# A minibinder on the strand edge of 3-dehydroquinate dehydratase

The binder covered a patch of 3-dehydroquinate dehydratase from Candidatus Vidania fulgoroideae made up of an exposed β-strand edge, the loops around it and the face of a neighboring helix. All structures and binding effects described here were inferred by computation and were not observed in experiments.

Target sequence: MKKILIINGPNINMLGIREPKKYGKNKLSYINNKIKEKFEKKIKLFFFQSNSEEKIIKKIHKSYKKINYIIINPAGFSYNSYSILDAMLSVDIKYIEVHITNIFSRKDRDRSIFSRNAICIISGMGYMGYISALKFLIKI

Starting binder, 71 residues: SKVLDFKVDLDKKIITILVRMSDTDNPDEGELLIVTIPFNKKADFDILYNELMAAGTDEGRKAFLKDFNGI

Here is the predicted structure of the unmutated complex.
């Protein structure tokens, strides 16, 4: 059974609380429970959210040789946290990058700093992007 | 919710999906969203692309993408 860690960056804990028209009205805990229920017989799922670069880096390091794939929504760290990116690269765990909104429709076609080394980027589907990522990772 | 259209860019390894997100059953209501899935490696892109093509007709492919996106 594959072991998959879902990492959510800063302020993702505010889902369902602020800007529900933009980010949806479901809280992160509800989203995580729905994902867990859907995949619990196929995948061993771990969830982690932090506003702290240091805590995310430590979580990534602890995943070394223990986690098969990561799904990361870097949130506000997408454009400036080279420290998290370096941690991801150091553990050699393949990952999918997910964004709640479509980052490609708002800006220049450049990806976040995480995008170049990701398997793929899934952007614009709200929390369903995590589901799409998991369905893909089951196949590989 | 409904998949209205999709595009495949084989050279850039991108699947782009046009979705109408609706809380109602009215097919002409709801917000239009563009879902973008670029891949870095051909081998990973082909896993999704081959499933999409195996779904057959355009209607079959839209249904596959609807299920893949969890809508």
């Amino acid at each position: 059974m594959k072991k998959i860690l879902i990492i959510n960056g800063p302020n993702i804990n505010m889902l369902g609380i602020r800007e529900p028209k933009k980010y949806g009205k479901n809280k992160l805990s509800y989203i995580n429970n729905k994902i867990k229920e859907k995949f619990e017989k196929k995948i061993k799922l771990f969830f982690f959210q932090s506003n702290s670069e240091e805590k995310i880096i430590k979580k990534i390091h602890k995943s070394y040789k223990k986690i098969n794939y990561i799904i990361i929504n870097p949130a506000g760290f997408s454009y400036n946290s080279y420290s998290i990116l370096d941690a991801m690269l150091s553990v050699d765990i393949k990952y999918i990058e997910v964004h709640i909104t479509n980052i490609f429709s708002r800006k220049d076609r450049d990806r976040s700093i995480f995008s170049r080394n990701a398997i793929c980027i899934i952007s614009g589907m709200g929390y369903m992007g995590y589901i799409s990522a998991l369905k893909f990772l089951i196949k590989i | 919710s409904k998949v209205l259209d999709f595009k495949v860019d084989l050279d850039k390894k991108i699947i782009t999906i046009l979705v109408r997100m609706s809380d109602t059953d009215n097919p002409d209501e709801g917000e239009l969203l563009i879902v973008t899935i670029p891949f870095n490696k051909k081998a990973d892109f082909d896993i999704l692309y081959n499933e999409l093509m195996a779904a057959g007709t355009d209607e079959g492919r839209k249904a596959f993408l609807k299920d893949f996106n969890g809508i």

In the starting model, the binder's third strand paired with the target's strand through backbone hydrogen bonds, Thr36 to target Ser123 and Pro38 to target Ile121. Binder Asn40 reached the target backbone at Ser115, Arg116 and Ala118. The binder's two helices met the target helix bearing Ser132, Lys135, Phe136 and Lys139. Each variant was made from the running best, initially this design, and compared with it.

## The C-terminal loop and the rim of the interface

The first variant changed Gly70 to Asp in the binder's C-terminal loop, where the glycine only grazed target Met128. Relative to the running best, the substitution greatly weakened the predicted association, and no reliable bound arrangement emerged. Glycine permits backbone angles that other residues resist, so the loop may have been strained in this sequence, although the contacts did not establish a cause.

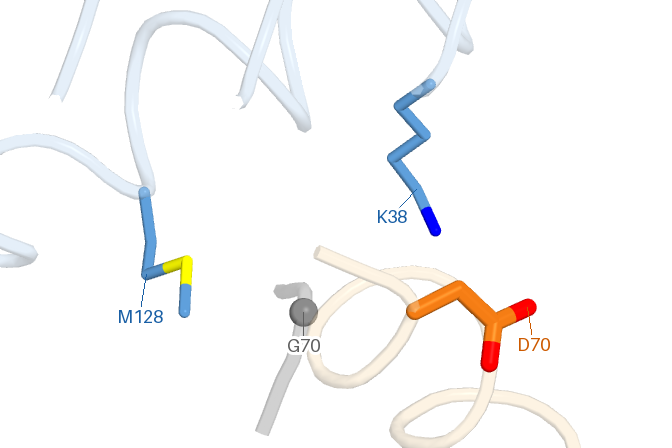
Gly70 to Asp, overlaid on the earlier pose near target Lys38 and Met128, with the old side chain gray, the new one orange and target residues blue. These views use one predicted model apiece and draw its polar contacts as dashes; the text counts only contacts that most of the models share.

Leu33 to Phe altered a third-strand residue that made only a glancing contact with target Gly124. Following this substitution, the binder was predicted to bind more tightly, and the variant became the running best. Phe33 touched Gly124 just as lightly, so the contacts left the gain unexplained.

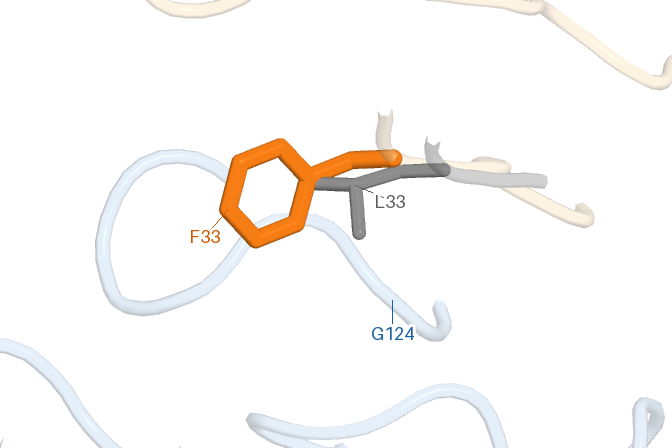
Leu33 to Phe beside target Gly124.

The next variant combined Val19 to Glu, Glu51 to Leu and Asn69 to Ser. Val19, in the binder's second strand, had rested on target Met125; Glu51, in the first helix, had formed a salt bridge with target Lys139; and Asn69, in the second helix, had hydrogen-bonded to target Ser132. The combination probably left the binder binding far less tightly, as the prediction gave no dependable pose. Placing a charge against methionine, removing a salt bridge and shortening a hydrogen-bonding side chain were all plausible costs, but they could not be separated.

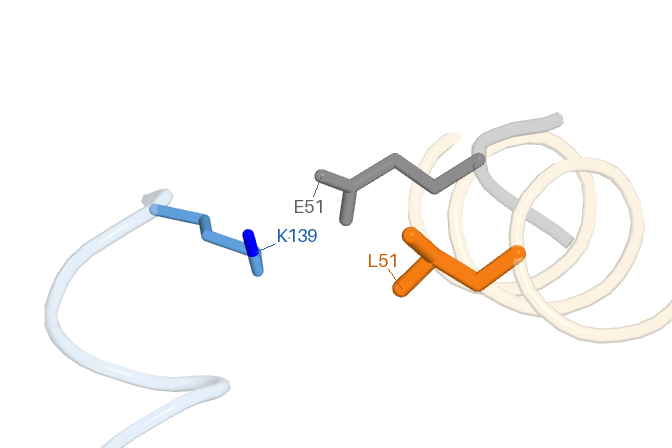
Glu51 to Leu, overlaid on the earlier pose beside target Lys139.

## The second helix and the strand edge

Phe68 to Ile replaced a ring in the binder's second helix that lay against target Ser132, Lys135 and Phe136, while its backbone hydrogen-bonded to Ser132. The substitution was evaluated for its effect on binding, and the computed call was strongly unfavorable. The variant could not be placed with confidence. Isoleucine kept the hydrophobic character, which suggested that the ring's flat shape and reach also mattered.

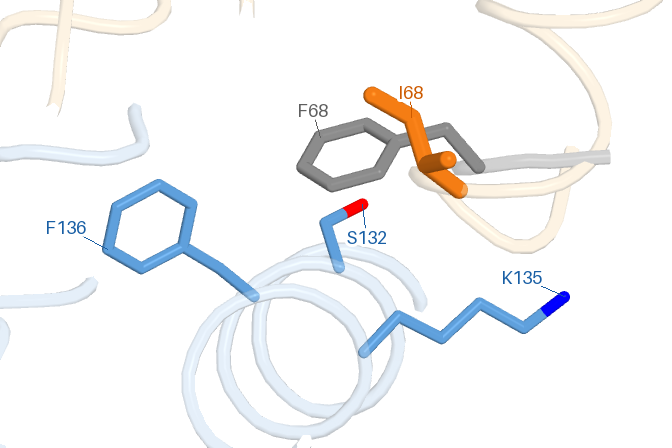
Phe68 to Ile, overlaid on the earlier pose with target Ser132, Lys135 and Phe136.

Phe68 to Tyr added a hydroxyl to the same ring, against the same target residues. Relative to the running best, it sharply weakened the modelled association and left the pose uncertain. Aromaticity was evidently not enough. The site may have lacked either room or a hydrogen-bonding partner for the hydroxyl.

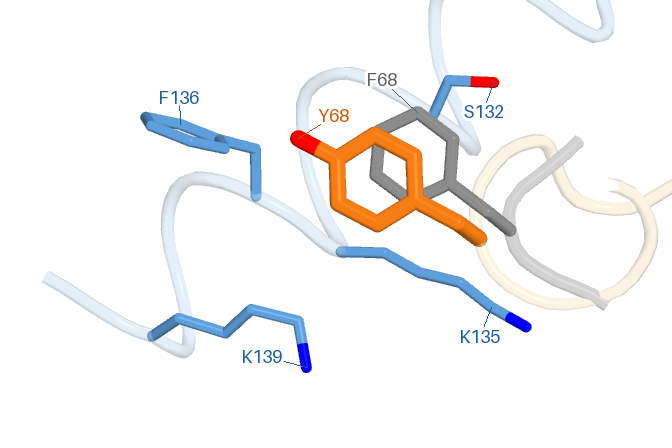
Phe68 to Tyr, overlaid on the earlier pose with target Ser132, Lys135, Phe136 and Lys139.

Ile34 to Met changed a third-strand residue whose backbone hydrogen-bonded to target Asn102. Following the substitution, the binder was expected to bind about as tightly as the running best. Met34 made the same bond, and because that bond used the main chain, the side chain likely mattered little. Ile34 was kept.

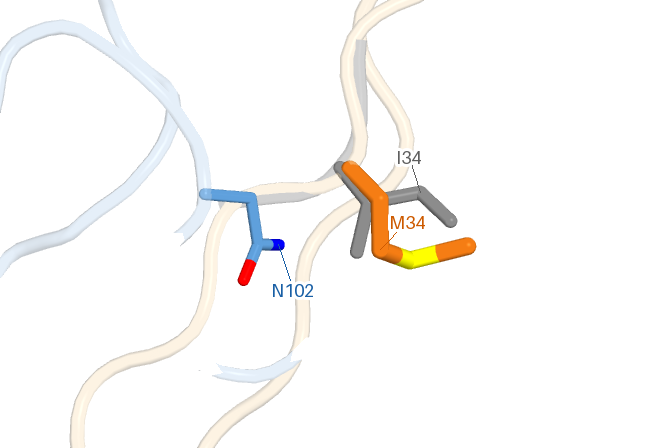
Ile34 to Met near target Asn102.

Another variant joined Lys13 to Leu, Phe33 to Tyr and Asn69 to Leu. On the binder, Lys13 in the second strand had no lasting target contact, Phe33 skimmed target Gly124, and Asn69 hydrogen-bonded to target Ser132. By prediction, the set probably left the binder binding about as tightly, and it was not carried forward. Leu13 stayed clear of the target, Tyr33 brushed Gly124 and Met125, and Leu69 brushed Met128 and Ser132. The Asn69 hydrogen bond appeared dispensable, unless another substitution had offset its loss.

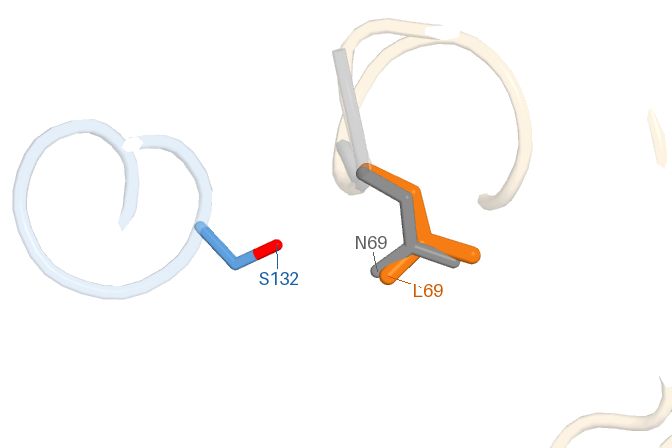
Asn69 to Leu beside target Ser132.

Phe68 to Thr put a small polar residue where the binder's ring had met target Ser132, Lys135 and Phe136. When it was evaluated for binding, the computed call was heavily unfavorable, with no credible complex. Threonine probably left much of the ring's space empty, and its branched side chain is also poorly suited to helices.

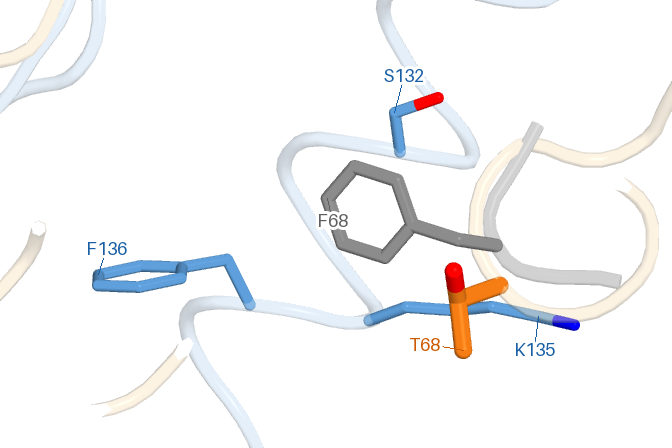
Phe68 to Thr, overlaid on the earlier pose with target Ser132, Lys135 and Phe136.

## The hydrophobic patch and the paired strands

Phe33 to Trp, Ile37 to Val and Leu48 to Met were introduced together. Phe33 had lightly touched target Gly124, Ile37 in the same strand had packed against target Cys120 and Ile122, and Leu48 in the first helix had leaned on target Phe136. Relative to the running best, the combination greatly weakened the predicted association, and no pose could be trusted. All the new residues were hydrophobic, so altered shape was a likelier cause than polarity, though none could be singled out.

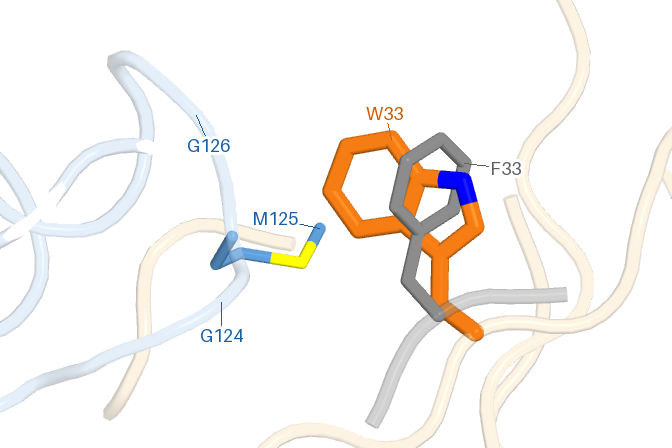
Phe33 to Trp, overlaid on the earlier pose near target Gly124, Met125 and Gly126.

Ile47 to Phe enlarged a residue of the binder's first helix that nestled against target Phe136, Lys139 and Ile140. Following this substitution, the binder was predicted to bind much less tightly, and its placement became unreliable. The rigid ring may have been too bulky for the space between the helices.

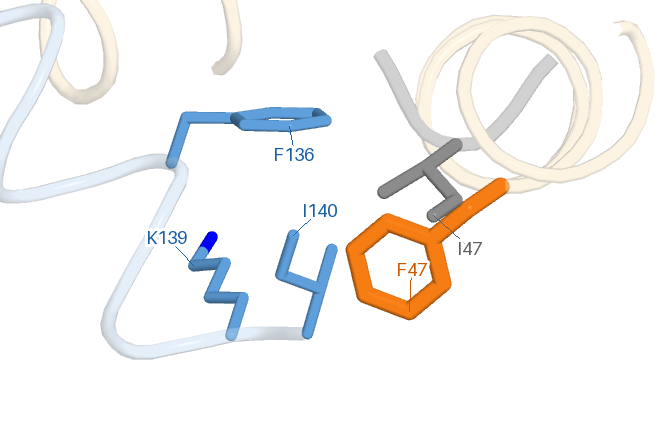
Ile47 to Phe with target Phe136, Lys139 and Ile140.

Ile34 to Gln, Val35 to Ser and Thr36 to Arg rewrote a stretch of the binder's third strand. The Ile34 backbone had bonded to target Asn102, and Val35 had covered target Met125. Thr36 had bonded to Asn102, touched target Phe104 and paired with the target's Ser123 backbone. The set probably left the binder binding far less tightly, with no convincing pose in the prediction. All the original residues were β-branched, a shape that favors strands, so their joint removal may have loosened the pairing edge as well as uncovering Met125.

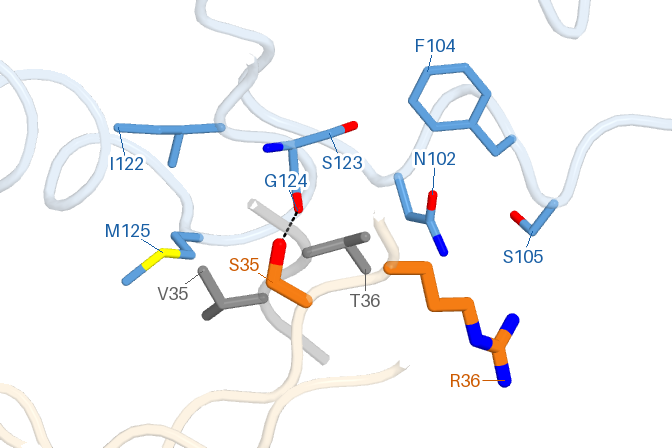
Thr36 to Arg and Val35 to Ser near target Asn102, Phe104, Ser123 and Met125.

Phe68 to Lys exchanged the binder ring lying on target Ser132, Lys135 and Phe136 for a flexible, charged chain. Evaluated for binding, it drew a strongly unfavorable computed call and yielded no dependable pose. The loss of the ring's fit was the likely cause, as with the other replacements here, perhaps compounded by repulsion from target Lys135 and Lys139.

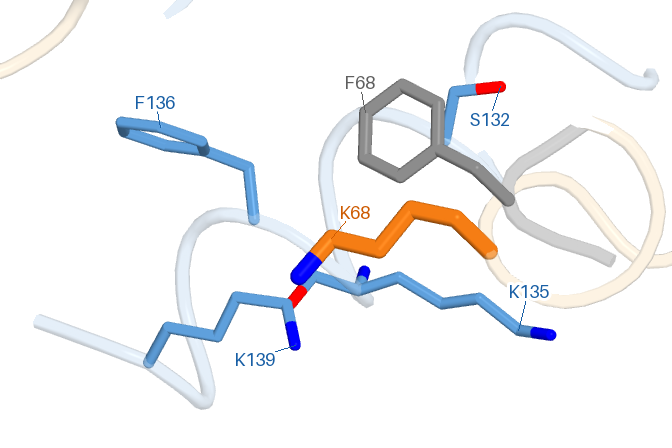
Phe68 to Lys, overlaid on the earlier pose with target Ser132, Lys135, Phe136 and Lys139.

The next variant carried Pro38 to Tyr, Phe68 to Gln and Asn69 to Phe. Binder Pro38 had sat against target Phe104 and Ile121 and paired with the Ile121 backbone. Phe68 had occupied its site by target Phe136, and Asn69 had bonded to target Ser132. Relative to the running best, the set severely weakened the modelled association, leaving no reliable pose. Given the earlier variants, losing Phe68 could have sufficed, so little was learned about Tyr38 or Phe69.

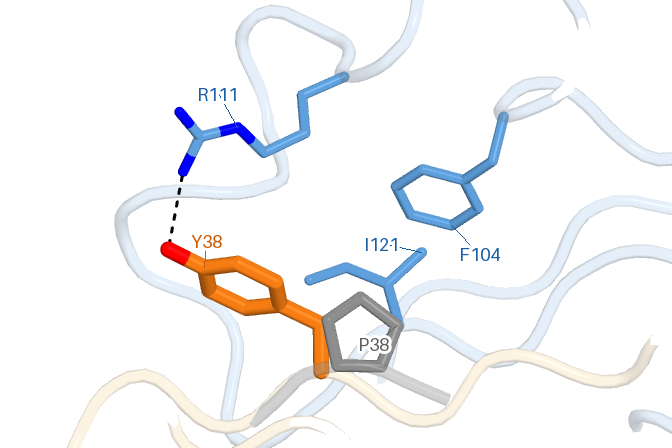
Pro38 to Tyr near target Phe104, Arg111 and Ile121.

Pro38 to Arg was then made alone, at the binder position adjoining target Phe104 and Ile121. Following the substitution, the binder was expected to bind more tightly, and this variant, which retained Phe33, became the running best. Arg38 kept both contacts and the backbone bond to Ile121, while binder Ile47 lost touch with target Ile140. No added contact accounted for the gain. Arginine may have suited the strand better than proline, or complemented nearby target Asp110.

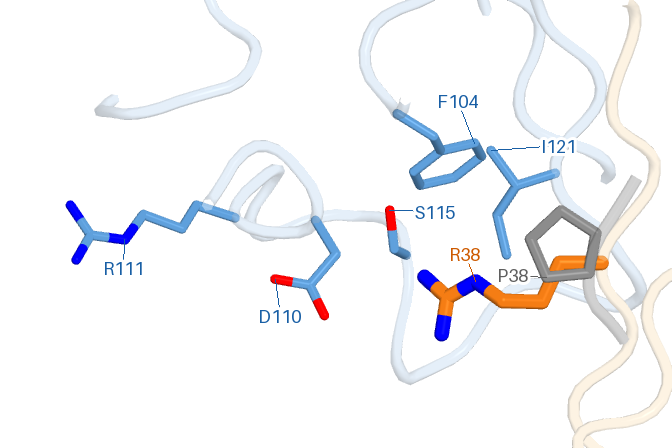
Pro38 to Arg with target Phe104, Asp110, Arg111, Ser115 and Ile121.

## The binder's helices and the flanks of the site

Met53 to Arg changed a residue in the binder's first helix that had no persistent target contact. According to the prediction, it probably left the binder binding less tightly, and it was dropped. Arg53 made no steady contact either, but the pose shifted. Binder Asp23 gained a salt bridge to target Lys34, and binder Phe33 and Val35 met target Met128. Meanwhile Val35 left target Met125, Arg38 stopped packing against target Ile121, and binder Asp44 left target Ile119. The effect seemed indirect, possibly acting through the binder's own fold.

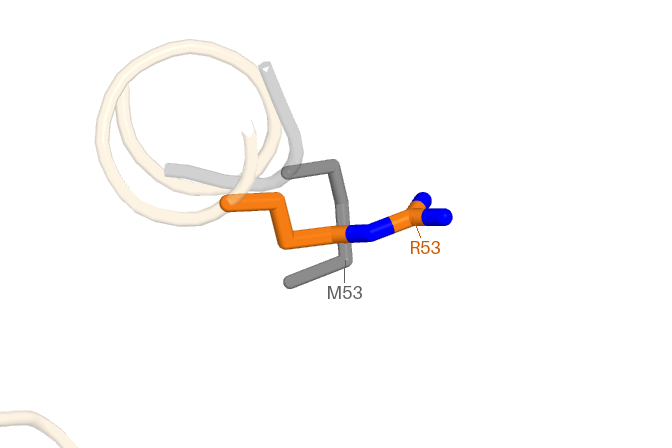
Met53 to Arg, with no target residue near enough to be drawn.

Gly60 to Ala, Asn69 to Leu and Gly70 to Asp came as a set. Gly60, in the binder's second helix, had no regular target contact. Asn69 had touched target Met125 and bonded to Ser132, and Gly70 had grazed target Met128 and Ile131. The set was evaluated for binding, and the computed call was favorable, making it the running best.

Asp70 lay against target Lys38 and Ile131 and formed salt bridges with target Lys38 and Lys135. Leu69 lightly touched Met125, Met128 and Ser132, and Ala60 stayed off the target. Binder Met21 gained contact with Met125, while Ile37 lost target Cys120. The salt bridges may have helped, and alanine may have steadied the helix. However, Gly70 to Asp alone had fared very poorly in the starting design, so any benefit apparently depended on the accompanying or previously adopted substitutions.

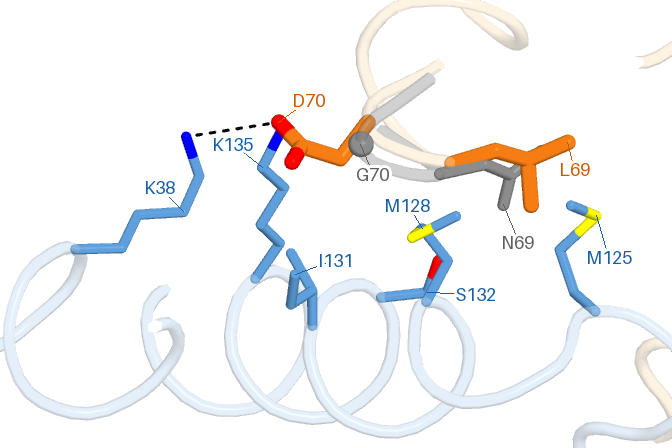
Gly70 to Asp and Asn69 to Leu with target Lys38, Met125, Met128, Ile131, Ser132 and Lys135.

Asp70 to Tyr replaced the binder carboxylate that bridged target Lys38 and Lys135 and adjoined Ile131. Relative to the running best, it weakened the predicted association, so Asp70 stayed. Tyr70 packed against target Lys38, Met128 and Ile131 but formed no salt bridge. In this background, charge pairing seemed worth more than added hydrophobic contact.

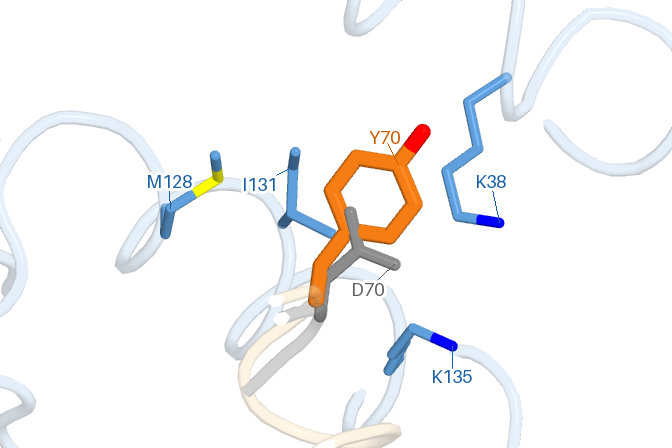
Asp70 to Tyr with target Lys38, Met128, Ile131 and Lys135.

Phe33 to Arg swapped the binder ring that skimmed target Gly124 for a charged side chain. Following the substitution, the binder was predicted to bind about as tightly as the running best, and Phe33 was retained. Arg33 only brushed target Gly124, Met125 and Gly126. The earlier gain over leucine therefore probably did not reflect a specific need for an aromatic ring.

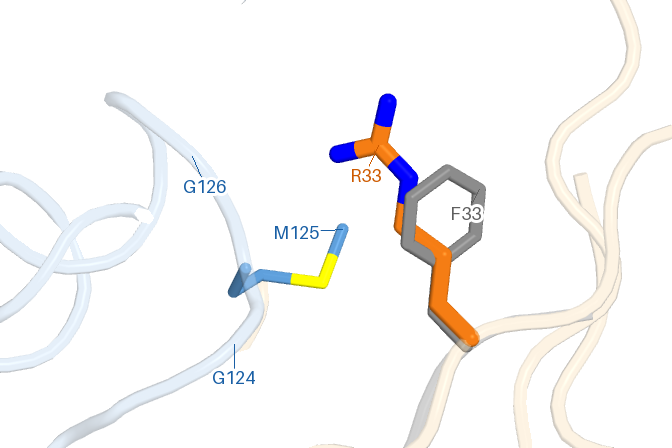
Phe33 to Arg near target Gly124, Met125 and Gly126.

## The whole interface

The best design overall carried Leu33 to Phe, Pro38 to Arg, Gly60 to Ala, Asn69 to Leu and Gly70 to Asp. It was predicted to bind far better than the starting design, with a confidently modelled interface in which binder Arg38 also formed a salt bridge to target Asp110.

Final binder: SKVLDFKVDLDKKIITILVRMSDTDNPDEGELFIVTIRFNKKADFDILYNELMAAGTDEARKAFLKDFLDI

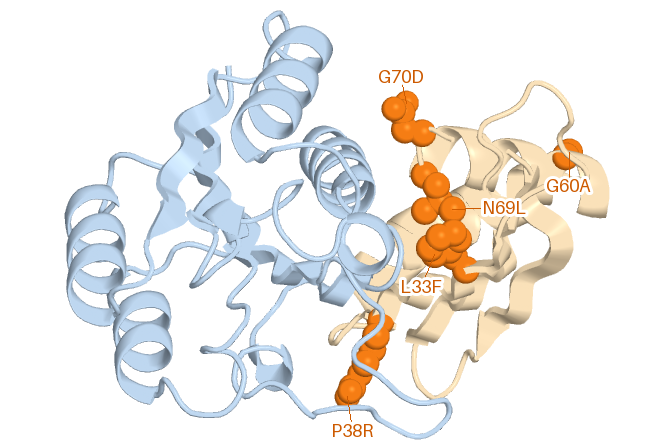
The final complex, with the target pale blue, the binder pale orange and side chains differing from the start shown as orange spheres.

The predictions favored a binder strand paired with target Ile121 and Ser123, with nonpolar Val35 and Ile37 covering target Met125 and Ile122, and arginine preferred to proline at binder position 38. Binder Asn40 still held the target backbone at Ser115, Arg116 and Ala118, though it was never varied. Around target Phe136, they favored a close hydrophobic fit from binder Phe39, Ile47, Leu48 and especially Phe68, for which no tested replacement served. Acidic residues suited the flanking target lysines: Glu51 faced Lys139, and Asp70 faced Lys38 and Lys135, the latter pairing favored only alongside the other adopted substitutions.

Binder position 33 accepted phenylalanine or arginine, and position 34 isoleucine or methionine. The predictions argued against replacing Phe68, putting a ring at 47, making positions 34 to 36 polar together, giving up the established charge at 70, or assuming that a residue off the interface, such as Met53, could be changed freely.